Designing a minibinder against a universal stress protein

The target is a universal stress protein from Piscirickettsiaceae.

Target sequence: MHHYQTVLVAVDFSQHSDQAIARAKQLAAMYGAELHLLHVIEEPMYPVYDDISLTATPNAWFPDILESLQKAATQKLHHLAETNQIPTTACHIVTGFPKAQIVDYANQIQADLIVMGRHGMSFFDKLIGSTTDNVLHQAHCDVMTVTLDS

Starting binder sequence: MEIEIVLVRFNRKEDTLEEVLDRLDKNFEKLAEILKEEGVSEKEIEFVRAEIRWLFKQSYKVFPDDENYELRAVFEGGDPKPVRAEVVKVEEQ

Folding the sequences together gives this model.
């Protein structure tokens, strides 16, 4: 029988991620697993130009804005964790590309289950139908997507 | 000698992400035309657009949903480019 010991929930603060947290709590209680929450602040997508002197570089205000967003995201994630009786020490905020950061953090904490919300099929359609690696598939980690009931 | 331009006001309980983003895009086009007249390159304008759209999307996700906010572009001195963008809480009546 499969036993989960460490469950990671990817949180984007949507109703889908709320359902993901609820489902992950049930599973963690069932298996006595640790539960961790991760929010990824997505990096901006800058235009690409041929001129090397105009390579995409953040404007001077980017570090201050990012710090402010990290503080706000941390406060929101901590509030969500407290509402769900999850210790704030199990909350983590990173900046980057969500798919890569979710897998990287799951590997770092040795998670054996990733739980996330799903906004329809478009997320997995892009993942499955691309020439991209199967990094998430080869993470040796179960992935569960949770949809809204209606 | 700072000048603030309000690009959009939003409240998550009253506005969807898509509605506010549409308003932001329209208002940014007005700003973009002014920036072009002041000699700002199209490449620089597109960098500003990308960062402002990013700031809005992230703020919409993480800031409290029962409060009113403004997204502002801030200018200083004679610089035609904004020196910063910010999202601030506002009282609305």
């Amino acid at each position: 029988m499969h036993h989960y010991q460490t469950v990671l929930v990817a949180v984007d603060f949507s109703q889908h991620s709320d359902q993901a947290i609820a489902r992950a709590k049930q599973l963690a209680a069932m298996y006595g697993a640790e539960l961790h929450l991760l929010h990824v602040i997505e990096e901006p997508m800058y235009p690409v130009y041929d001129d090397i002197s105009l390579t995409a570089t953040p404007n001077a205000w980017f570090p201050d804005i990012l710090e402010s967003l990290q503080k706000a995201a941390t406060q929101k994630l901590h509030h969500l964790a407290e509402t769900n009786q999850i210790p704030t020490t199990a909350c983590h905020i990173v900046t980057g590309f969500p798919k890569a950061q979710i897998v990287d953090y799951a590997n770092q904490i040795q998670a054996d289950l990733i739980v996330m919300g799903r906004h329809g099929m478009s997320f997995f359609d892009k993942l499955i139908g691309s020439t991209t690696d199967n990094v998430l598939h080869q993470a040796h980690c179960d992935v569960m997507t949770v949809t809204l009931d209606s | 000698m700072e000048i603030e331009i309000v690009l959009v006001r939003f409240n998550r309980k009253e506005d969807t992400l898509e509605e506010v983003l549409d308003r932001l895009d329209k208002n940014f086009e007005k700003l973009a035309e002014i920036l072009k007249e002041e000699g700002v390159s199209e490449k620089e304008i597109e960098f500003v657009r990308a960062e402002i759209r990013w700031l809005f999307k992230q703020s919409y996700k993480v800031f409290p949903d029962d409060e009113n906010y403004e997204l502002r572009a801030v200018f200083e001195g004679g610089d035609p480019k904004p020196v910063r963008a910010e999202v601030v809480k506002v009282e609305e009546q």

All structures and effects on binding described here are computed judgments of a modelled interface, not measurements.

Problem: W54 sits in the binder's second helix. What does W54→N do to the starting design?

Solution: The mutant is predicted to bind worse. The tryptophan hydrogen bonds to the backbone of target E42 and lies against target E42, E43, P44, F62, L66 and L69. With asparagine, the binder cannot be placed reliably, probably because a small polar group cannot cover this broad, partly hydrophobic patch. The starting design remains the running best.

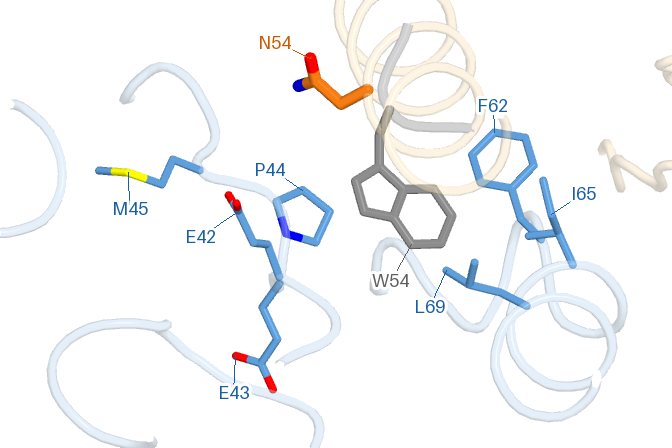
W54→N, with the old side chain in gray, the new one in orange, and target residues including E42, P44, F62 and L69 in blue. These views use one predicted model apiece and draw its polar contacts as dashes; the text goes by what most predictions agree on, which may be fewer bonds.

Problem: One turn earlier on that helix, how does A50→V fare?

Solution: The predicted effect is positive. Alanine only grazes target M45, Y46 and P47, whereas valine rests against Y46, suggesting that its extra methyl groups fill a gap beside the ring. Binder R12 also gains a hydrogen bond to the backbone of target F13. This mutant becomes the running best.

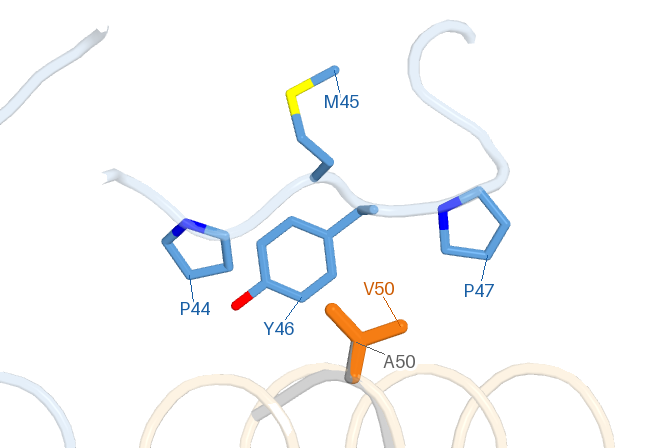
A50→V beside target P44, M45, Y46 and P47.

Problem: What follows from L17→P, in the binder's first helix?

Solution: The change is predicted to be neutral. Leucine has no lasting contact with the target, while proline meets target F124. Binder E18 and L21 also reach target F123, and binder F47 reaches target W61. Losses may offset these gains: binder R12 gives up its hydrogen bond, and binder W54 and L55 part from target I65 and L69, respectively. The change is not kept.

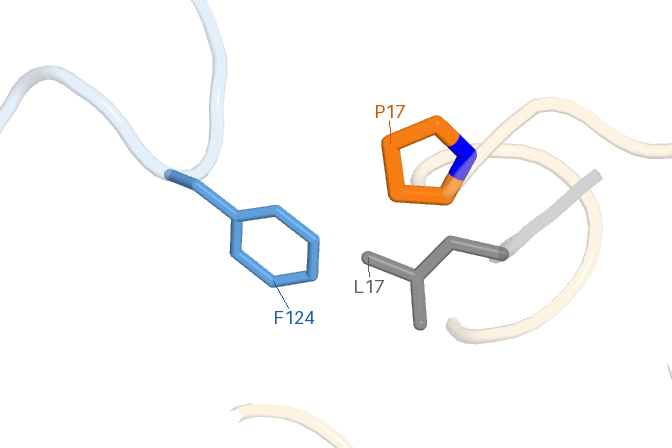
L17→P beside target F124.

Problem: How does the binder respond to Q58→W in its second helix, D65→R in a loop and R84→V in its third strand, all together?

Solution: The predicted effect is strongly negative. In the running best, Q58 lies against target I41 and L69, D65 forms a salt bridge with target K76, and R84 leans on target W61. The mutant has no dependable bound arrangement. Added bulk, a positive charge facing K76 and a shorter reach toward W61 could each contribute, but this mutant cannot separate them. All three are dropped.

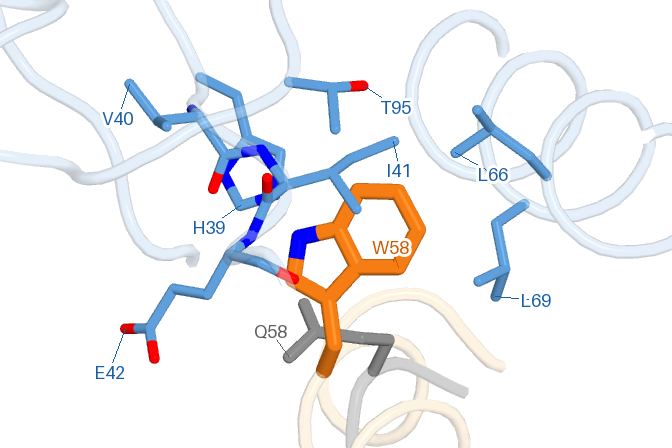
Q58→W near target I41, E42 and L69, with the mutant laid onto the earlier design's pose.

Problem: What about the loop change R12→I combined with S59→K and K61→E in the second helix?

Solution: This mutant is predicted to bind far worse. Beforehand, binder R12 hydrogen bonds to the backbone of target F13, and S59 just brushes target L69. Binder K61 forms a salt bridge with target E42 and, through its own backbone, a hydrogen bond to target K76. Afterward, no convincing complex emerges. Facing E42 with another negative charge is a plausible cause, though the other changes may share the blame. The running best stands.

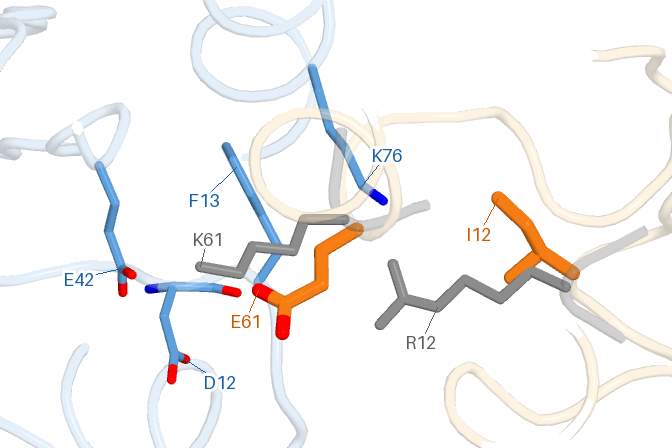
K61→E and R12→I near target D12, F13, E42 and K76, with the mutant laid onto the earlier design's pose.

Problem: At the end of the binder's second helix, what is the effect of V62→A?

Solution: It is predicted to be deleterious. Valine nestles against target F13, A72 and A73, and with alanine the binder's placement becomes uncertain. A single methyl group seems too small for this nonpolar patch, so V62 stays.

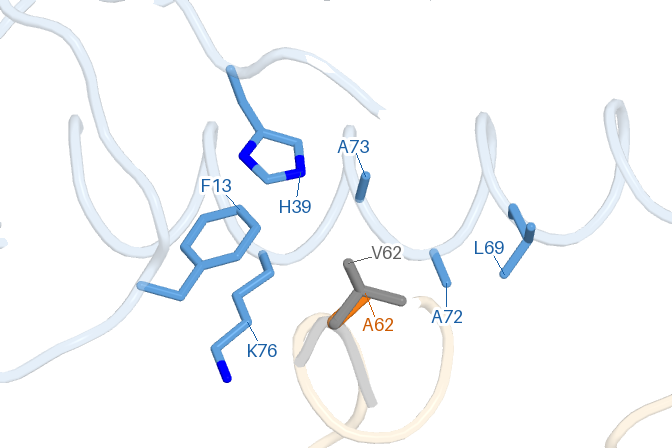
V62→A among target residues including F13, A72 and A73.

Problem: P82 lies in a binder loop. How does P82→N compare with the running best?

Solution: The mutant is predicted to bind better. Neither proline nor asparagine holds a steady contact with the target in this comparison, although binder F47 gains one with target P58. The local contacts do not explain the improvement. N82 joins V50 in the running best.

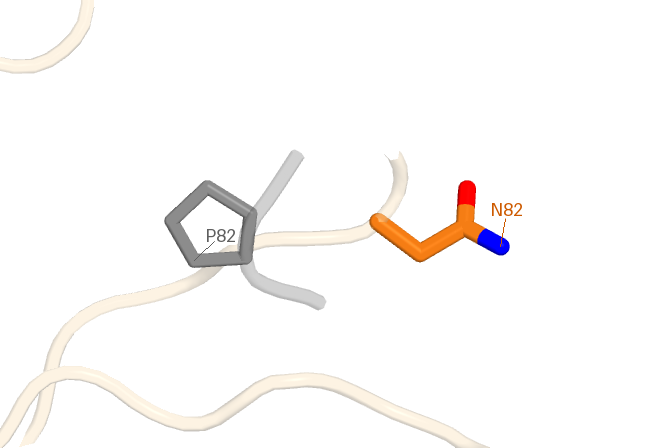
P82→N, with the old binder laid onto the new pose and no target residue near enough to draw.

Problem: Back in the second helix, what does Q58→L do?

Solution: Its predicted effect is negative. Glutamine touches target L69, and leucine touches both I41 and L69. Nearby, binder V48 and I52 pick up target F62, binder W54 trades target L69 for E43, and binder F47 loses target P58. The site may prefer a polar tip, or the rearrangement may cost more than the new hydrophobic contacts return. Q58 is retained.

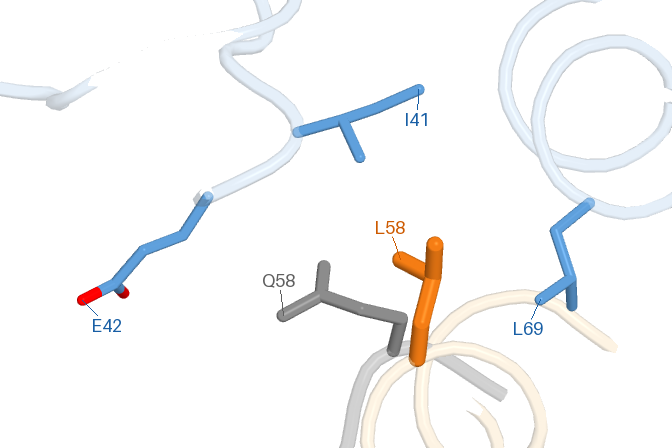
Q58→L beside target I41, E42 and L69.

Problem: What comes of the loop change R12→Q?

Solution: Predicted binding is essentially unchanged. Arginine hydrogen bonds to the backbone of target F13 but holds its positive charge near target K76. Glutamine only skims K76, so losing the bond and relieving the repulsion may roughly cancel. The running best keeps R12.

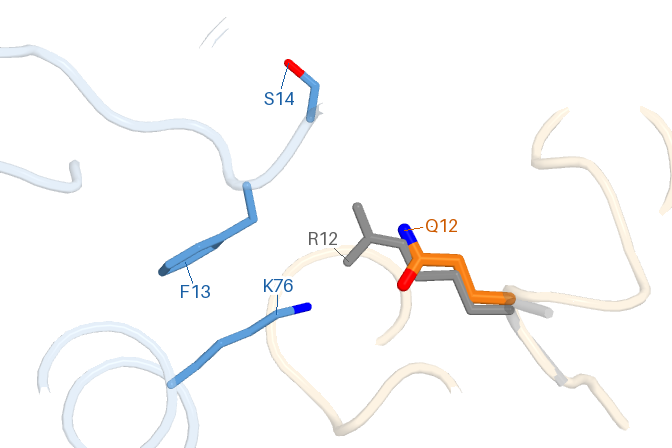
R12→Q beside target F13, S14 and K76.

Problem: How does Q58→W fare on its own?

Solution: It is predicted to be strongly deleterious. Glutamine fits against target L69, whereas tryptophan leaves the binder without a trustworthy position on the target, perhaps because the large ring crowds the interface. This change could by itself account for the earlier result with D65→R and R84→V, though that does not show those two to be harmless. It is discarded.

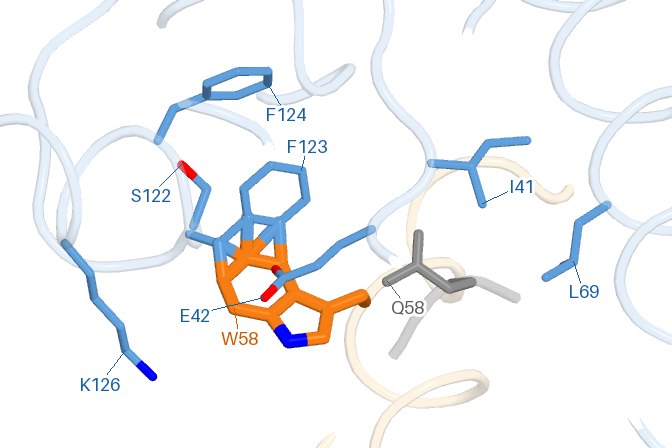
Q58→W with target residues including I41, E42, L69 and F123.

Problem: In the binder's first helix, what happens with I34→E?

Solution: The predicted effect is neutral. Neither side chain engages the target consistently, which may be why even swapping a hydrophobic group for a charged one matters little. The change is not carried forward.

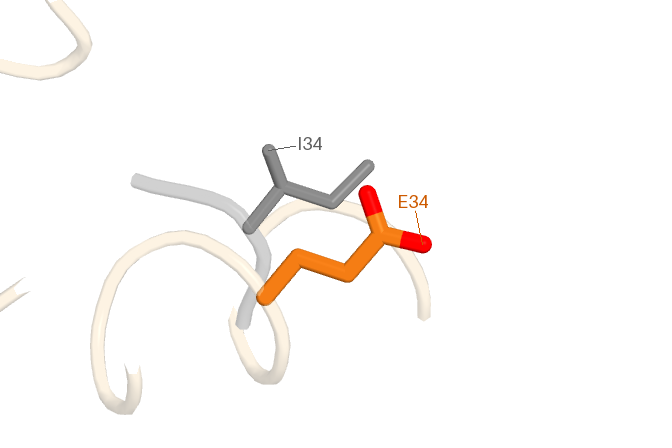
I34→E, with no target residue close enough to show.

Problem: A85 belongs to the binder's third strand. What does A85→P do?

Solution: The mutant is predicted to bind far better. Alanine scarcely reaches target W61 and I65, while proline settles against W61. Elsewhere, binder Q58 gains a hydrogen bond to the backbone of target E42, binder V62 meets target H39, and the backbone of binder F63 hydrogen bonds to target K76, although binder F47 loses target P58. Proline rings pair well with aromatic faces, and the stiffer backbone may also help seat the binder. This is the new running best.

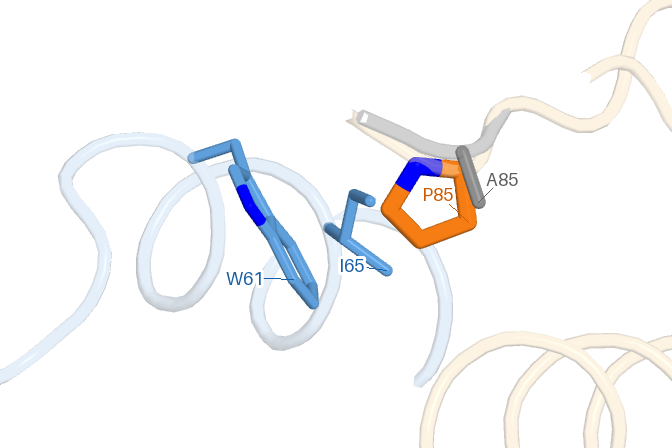
A85→P beside target W61 and I65.

Problem: At the same position, what is the result of P85→D?

Solution: The predicted effect is negative. Aspartate gives up the contact with target W61 and only grazes I65. Binder V50 gains target P47 as binder F47 loses it, and the hydrogen bond from binder Q58 to target E42 disappears. A carboxylate is probably a poor partner for this nonpolar surface. P85 stays.

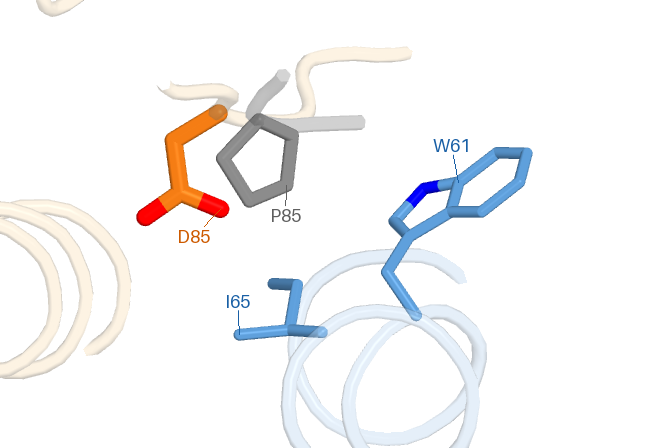
P85→D beside target W61 and I65.

Problem: What happens when E37→K in the first helix comes with K43→R and E51→N in the second?

Solution: The combination is predicted to be beneficial. Position 37 has no steady target contact before or after. Binder K43 touches target Y49, and arginine extends to target L54 as well. Binder E51 hydrogen bonds to target Y46 and N59; asparagine keeps the bond to Y46 and still lies against Y46 and W61. Broader packing or a more positive binder facing an acidic target might help, but no single change can be credited. All three enter the running best.

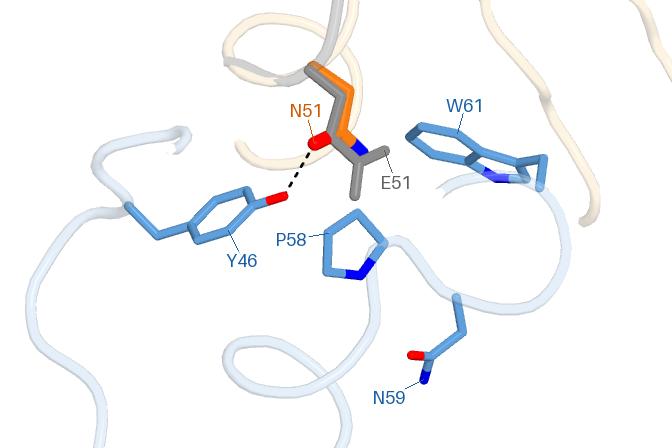
E51→N beside target Y46, P58, N59 and W61.

Problem: With those changes in place, how does P85→A fare?

Solution: Predicted binding is far worse. Alanine loses proline's contact with target W61 and merely brushes I65. Binder W54 also separates from target F62 and I65, and binder L55 from target L69. This supports the idea that proline helps hold the second helix against the target, and the running best is unchanged.

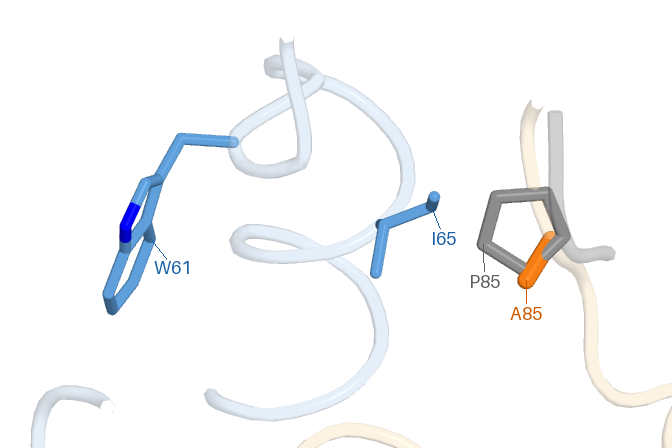
P85→A beside target W61 and I65.

The best design overall carries E37→K, K43→R, A50→V, E51→N, P82→N and A85→P. It is predicted to bind far better than the start, with a confidently modelled interface.

Final binder sequence: MEIEIVLVRFNRKEDTLEEVLDRLDKNFEKLAEILKKEGVSEREIEFVRVNIRWLFKQSYKVFPDDENYELRAVFEGGDPKNVRPEVVKVEEQ

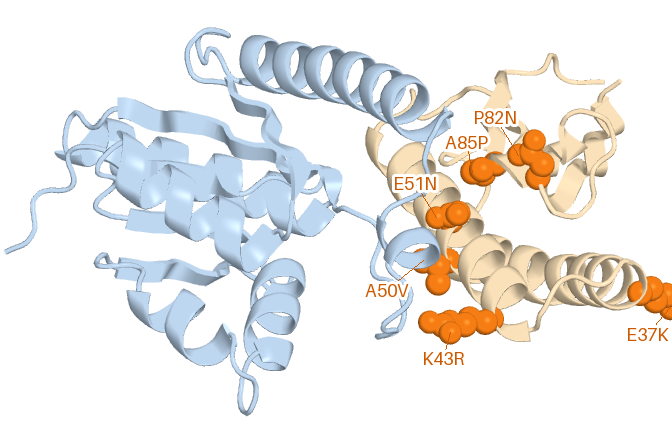
The final complex, with the target in pale blue, the binder in pale orange, and side chains that differ from the start as orange spheres.

The predictions favor a binder that lays a helix along the target's hydrophobic surface. They prefer a large aromatic side chain at binder position 54, against target P44, F62, I65 and L69, and valine over alanine at both 50, beside target Y46, and 62, beside target F13, A72 and A73. Binder F47, L55 and F63 add nonpolar contacts, though they are untested. Outside the helix, proline at 85 against target W61 is clearly favored over alanine or aspartate.

Polar contacts complete the modelled interface. Binder Q58 and K61 engage target E42, binder D65 pairs with target K76, and binder N51 hydrogen bonds to target Y46. Binder K37, R43 and N51 are supported only as a group, and N82 is favored without an evident contact. The predictions argue against shrinking binder positions 54 or 62 and against leucine or tryptophan at 58. Reversing the charge at 61 or 65 also looks risky, although that evidence comes only from mutants with several changes.